# Editing a helical minibinder against an HxlR-type domain

The surface this binder covers on its target, an HTH hxlR-type domain-containing protein, is mostly helical. Leucine, methionine, isoleucine and aromatic side chains form a hydrophobic patch, while a loop and one of the helices offer aspartates as polar partners. The binder, 69 residues long, lays two helices across this surface. Every structure and every effect on binding described here comes from computation, not from measurement.

Target sequence: MKLWSANVGQPVGMCPVRGVLDKISDKWSMLLVMTLATGPKRFNQLRRDVPDISQKMLTQTLRDLQRDGMVSRQVFDTKPPSVEYRLTPLGESIILPFGHLIAWANEHLPTIDQARTEFDKAA

Starting binder: SEEELEAIEERLKREIMELIKEISRLLKMIKNIKDPKERLRIAREAMRKLGKLISALKRLFEVRRRRAQ

Each candidate makes one edit to the parent, meaning the best binder design up to that point.

1. Is the F61→L candidate predicted to be a poorer binder than the parent? Yes, a poorer one. F61, on the binder's second helix, rests against target A37, E92 and I95, whereas leucine reaches only E92. Both side chains are hydrophobic, but it seems to take the breadth of the ring to span this patch. F61 stays.

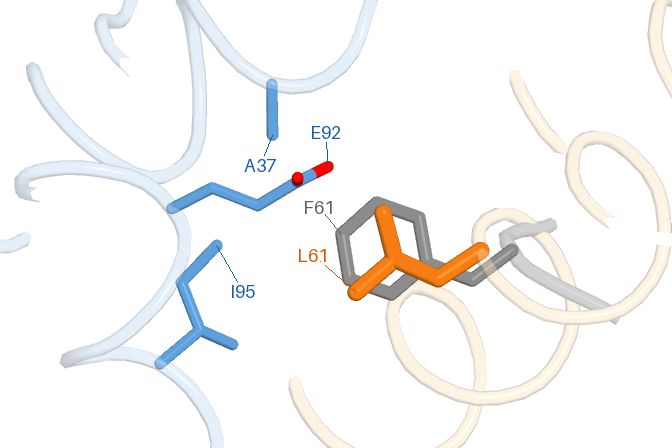
F61→L beside target A37, E92 and I95, with the old side chain gray, the new one orange and target residues blue. In every panel, a dashed line is a polar contact in that particular model; some don't hold up in repeat predictions, and the text doesn't count them.

2. In which direction does predicted affinity move with R64→L? Downward. Near the end of the second helix, R64 lies against target T38 and hydrogen-bonds to the backbone of A37 and T38. Leucine is shorter, has no side-chain donor and finds no lasting contact with the target, which probably accounts for the loss. The parent keeps R64.

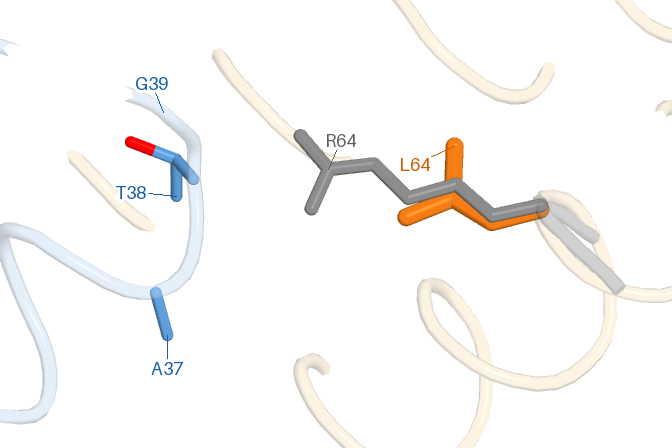
R64→L with target A37, T38 and G39.

3. With S24→T, is modelled binding tightened or loosened? Loosened, by the look of it. S24, on the first helix, meets V50 and D52 in a target loop, hydrogen-bonding to both the backbone and the side chain of D52. Threonine touches target V50 and P51 but makes neither bond. Binder R25 also loses its backbone bond to D52, and binder L27 leaves target W28, although binder M17 gains target T35. The extra methyl may keep the hydroxyl from seating properly, and the edit is dropped.

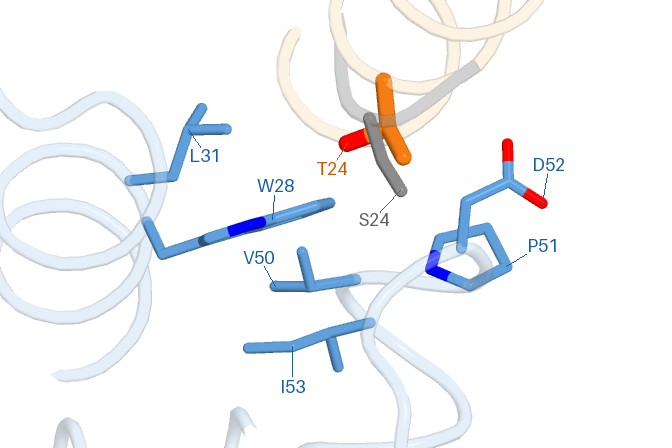
S24→T with target V50, P51, D52 and their neighbours.

4. Does S24→N weaken the computed interaction? Yes, and by a large margin. Asparagine still hydrogen-bonds to target D52, but no longer to its backbone. The binder's R25 bond and L27 contact with W28 vanish again, and binder K21 loses target D49. Gains elsewhere, including a salt bridge from binder K28 to D52, do not compensate. The loop appears to need serine's small size, so S24 remains.

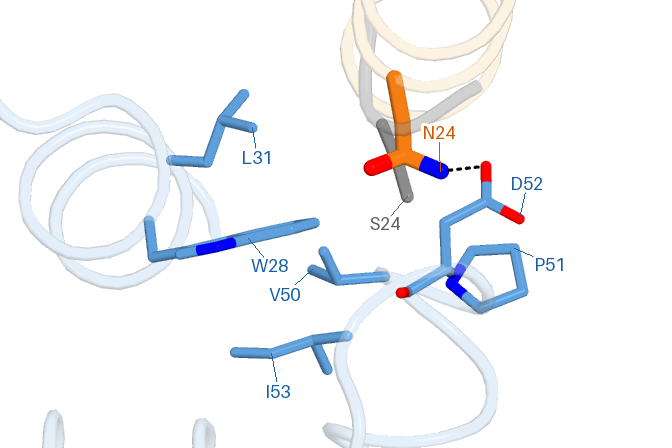
S24→N with target W28, L31 and the loop from V50 to I53.

5. Is I20→K bad news for predicted binding? Yes, binding suffers badly. In the parent, I20 of the first helix nestles against target L31 and T35. The lysine candidate cannot be placed reliably on the target, so its contacts are unknown. A likely cause is the cost of burying a charge where a hydrophobic side chain belongs. I20 is retained.

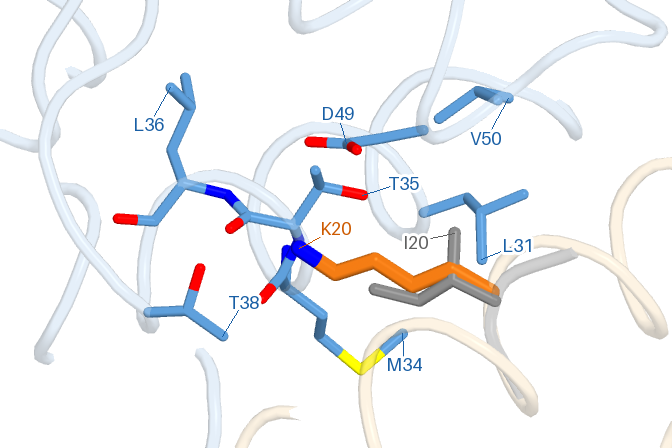
I20→K laid onto the parent's pose, near target L31, M34 and T35.

6. Is binding expected to be worse or better with I16→F? Worse. I16, on the first helix, touches target T38, and phenylalanine adds M34, while binder L57 picks up target A37 and I95. However, binder R64 loses its hydrogen bond to the backbone of A37. The larger ring may shift the helices enough to trade a useful bond for less useful packing. The parent stands.

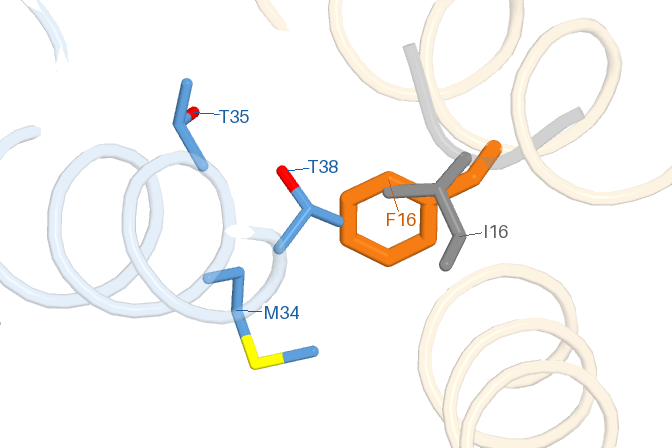
I16→F with target M34, T35 and T38.

7. Is the L57→W candidate a poorer binder than the parent in the prediction? Yes, it is. L57, on the second helix, sits against target M34. Tryptophan keeps that contact and extends to E92 and I95, but binder F61 loses target A37. Since F61 also uses E92 and I95, the bulky indole may crowd its neighbour in a space that fits leucine. The edit is discarded.

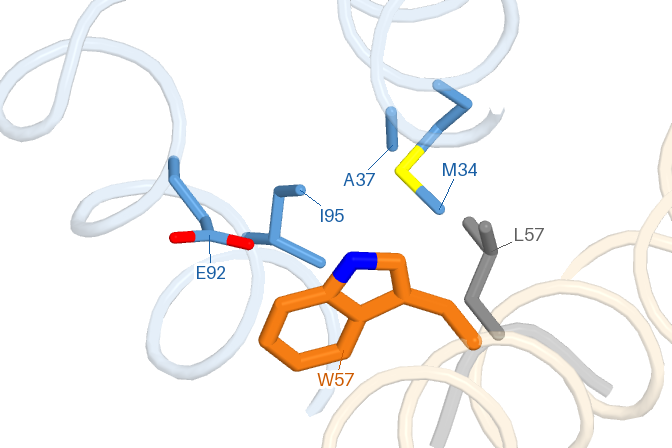
L57→W with target M34, A37, E92 and I95.

8. Which way does computed affinity move with L40→Y? Upward. L40, on the second helix, only grazes target D113. Tyrosine lies against that aspartate and hydrogen-bonds to it, which a leucine side chain cannot do. Binder R44 gives up its salt bridge to D113, but placing a donor here evidently outweighs that loss. The Y40 candidate becomes the parent.

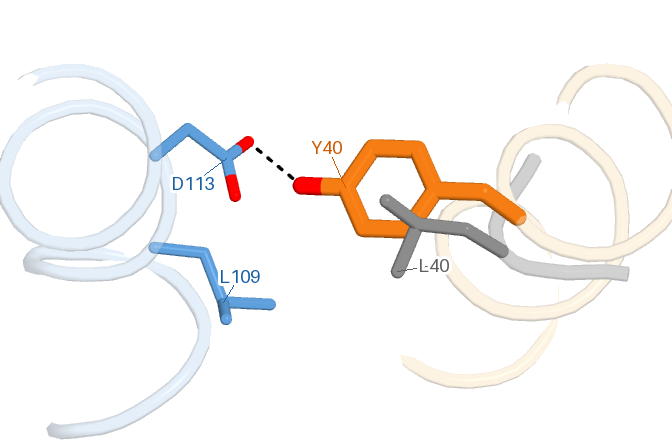
L40→Y with target L109 and D113.

9. With R25→H, is predicted binding tightened or loosened? Seemingly neither. This first-helix position hydrogen-bonds to target D52 through its own backbone, and histidine does so just as arginine does. A main-chain bond can survive a change of side chain, which plausibly explains the tie. The parent keeps R25.

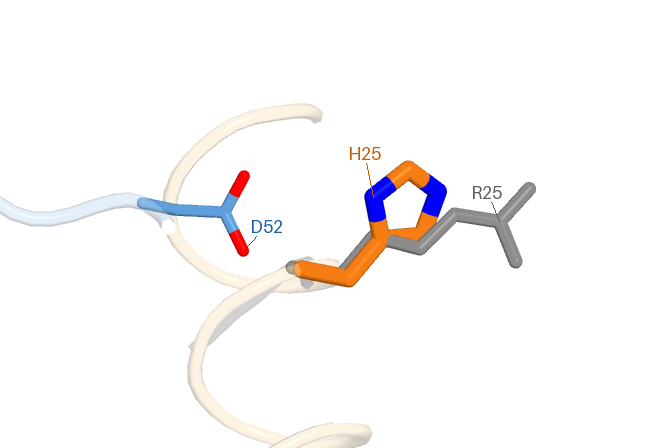
R25→H with target D52.

10. Does S24→N weaken the modelled interaction now that the parent carries Y40? Yes, it weakens it greatly. This time asparagine touches target V50 and P51 and forms no hydrogen bond to D52. Binder R25, I23 and L27 lose their respective contacts with target D52, L31 and W28. Despite gains elsewhere, including the return of the binder's R44 salt bridge, the poor fit at the loop seems to dominate. Serine stays.

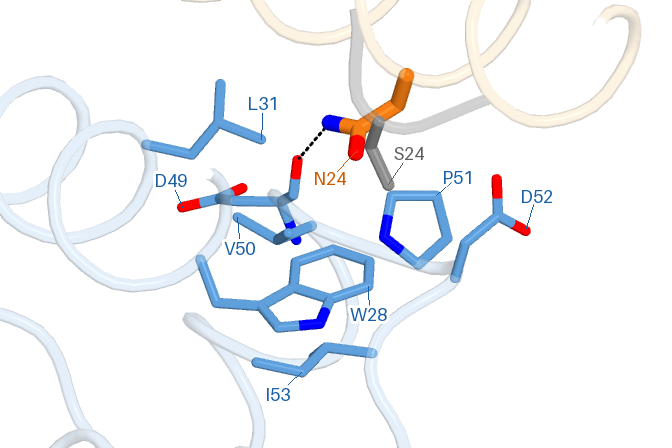
S24→N in the Y40 parent, with target D49, V50, P51 and D52.

11. Is K58→L bad news for computed binding? No, the news is neutral. K58, on the second helix, leans on target L96, and leucine does the same, while binder I54 gains target M34. Lysine's hydrocarbon stem probably already supplies what this contact needs, leaving little for a fully hydrophobic residue to add. K58 is kept.

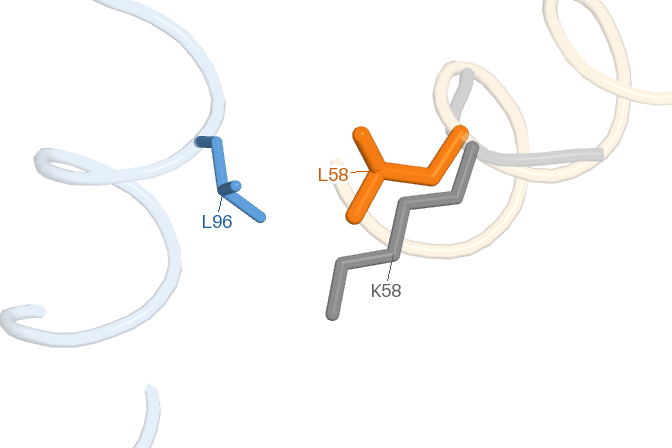
K58→L with target L96.

12. Is predicted binding worse or better with L57→T? Much worse. Threonine still touches target M34 and adds I95, and elsewhere binder L50 gains target F98 and binder R44 regains its salt bridge. These contacts do not explain the drop. Possibly a short, polar, β-branched residue covers M34 less well and suits the helix less than leucine. L57 remains.

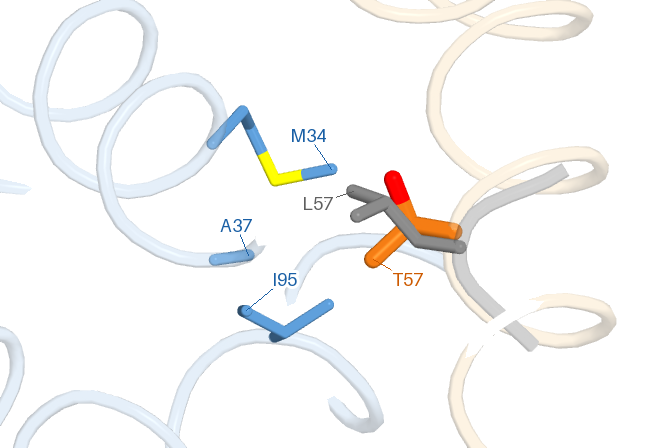
L57→T with target M34, A37 and I95.

13. Is the I23→V candidate expected to bind more poorly than the parent? No, about equally well. Valine is one carbon smaller but preserves this first-helix position's contact with target L31. Binder L60 slips away from target T38 at no clear cost. Either branched hydrophobic residue seems adequate, and the parent continues with I23.

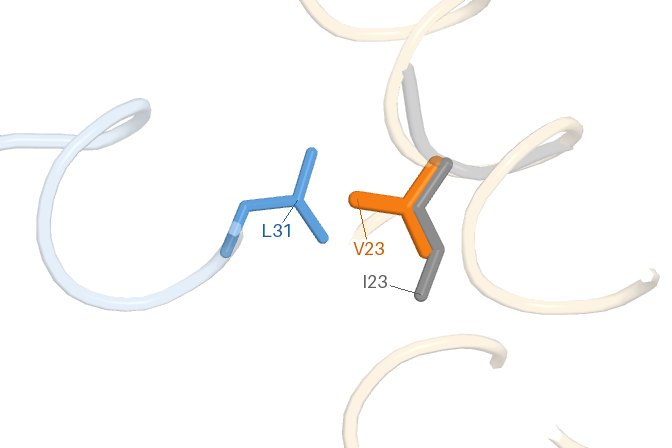
I23→V with target L31.

14. Where does modelled affinity go with L53→Q? Sharply downward. L53, on the second helix, presses against target M34, and glutamine stays in touch with it. That sets a polar amide against a greasy side chain, probably shedding water without a hydrogen bond in return. Binder L27 also loses target W28, and new contacts, such as binder Y40 with target R116, do not rescue the candidate. L53 is retained.

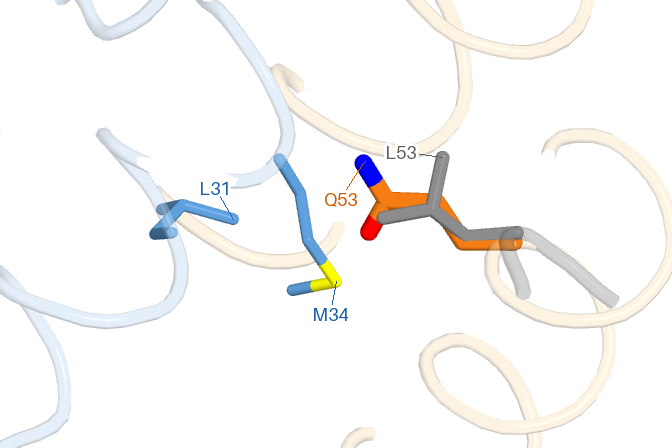
L53→Q with target L31 and M34.

15. With L57→M, is computed binding tightened or loosened? Loosened, and by a great deal. Methionine reaches target A37 and I95 as well as M34, and binder K13 and K28 gain polar contacts. Yet binder L27, R44 and I54 come away from target W28, L109 and I102, respectively. These scattered losses suggest that the binder sits differently without leucine's shape, even though the replacement is hydrophobic. The edit is not kept.

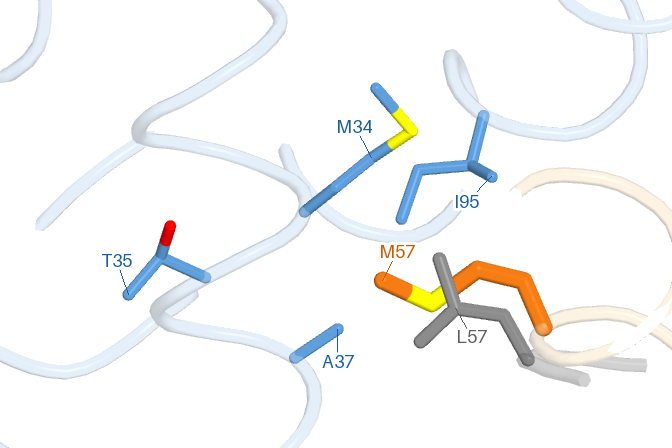
L57→M with target M34, T35, A37 and I95.

16. Does L27→F weaken the predicted interaction? No, the interaction tightens. On the first helix, binder L27 touches the target's K27 and W28. Phenylalanine holds both and also reaches target L31, so the ring probably fills this hydrophobic corner more completely. The salt bridge from binder R44 to target D113 returns too, though it has also returned in candidates that fare poorly. F27 joins Y40 in the parent.

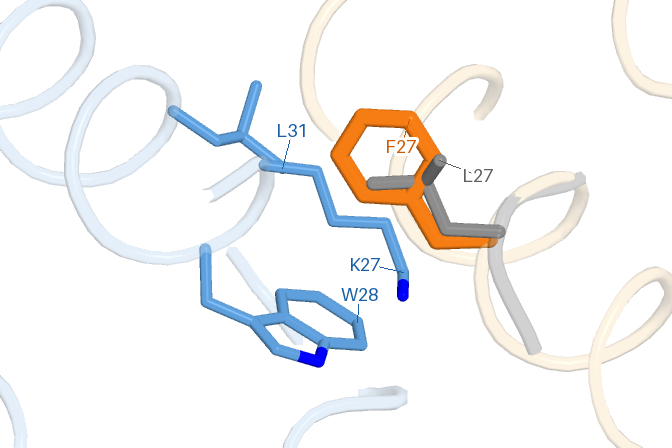
L27→F with target K27, W28 and L31.

17. Is Y40→H bad news for modelled binding? No, it makes little difference. Histidine gives up tyrosine's packing against target D113 but preserves the hydrogen bond, and binder M47 gains target L109. The tie suggests that bonding to the aspartate matters more than which ring does it. Y40 stays.

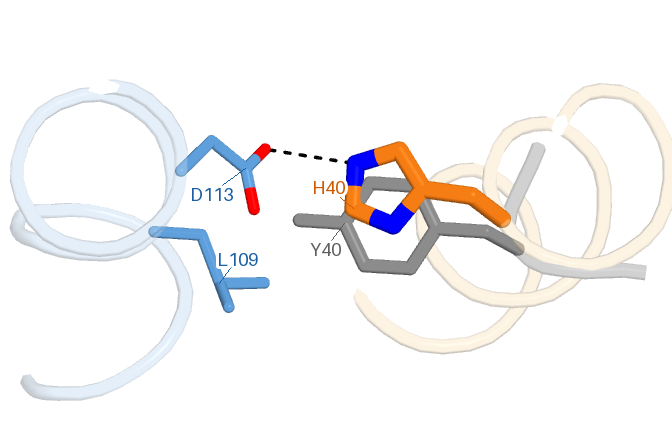
Y40→H with target L109 and D113.

The best design overall is candidate 16, which carries L27→F/L40→Y. Its predicted binding is far better than that of the starting design, and its interface is modelled with confidence.

Final binder: SEEELEAIEERLKREIMELIKEISRLFKMIKNIKDPKERYRIAREAMRKLGKLISALKRLFEVRRRRAQ

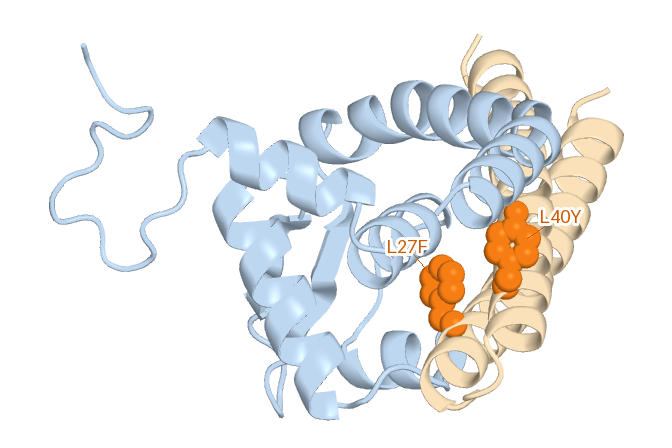
The final complex, with the target pale blue, the binder pale orange and the edited side chains F27 and Y40 as orange spheres.

For this target, the predictions favor a hydrophobic centre of closely matched shape. On the binder's first helix, that means I20 against target L31 and T35, isoleucine or valine at 23, and phenylalanine at 27 to span target K27, W28 and L31. On the second, it means leucines at 53 and 57 against target M34 and the ring of F61 across target A37, E92 and I95. Binder M47, L50 and I54 cover the area around target I102, though no edit tests them.

Around that centre, the predictions favor well-placed hydrogen bonds: a small serine at binder position 24 for target D52, tyrosine or histidine at 40 for target D113, and arginine at 64 for the target backbone at A37 and T38. Binder positions 25 and 58 tolerate the replacements tried.

The predictions argue against a charge at 20, a polar side chain at 53, extra bulk at 16 or 24, and shortening 61 or 64 to leucine. At 57, larger, smaller and more flexible substitutes all fall short. Reaching more target residues is not enough in itself, since several edits that add contacts still lower predicted affinity, often while disturbing contacts elsewhere.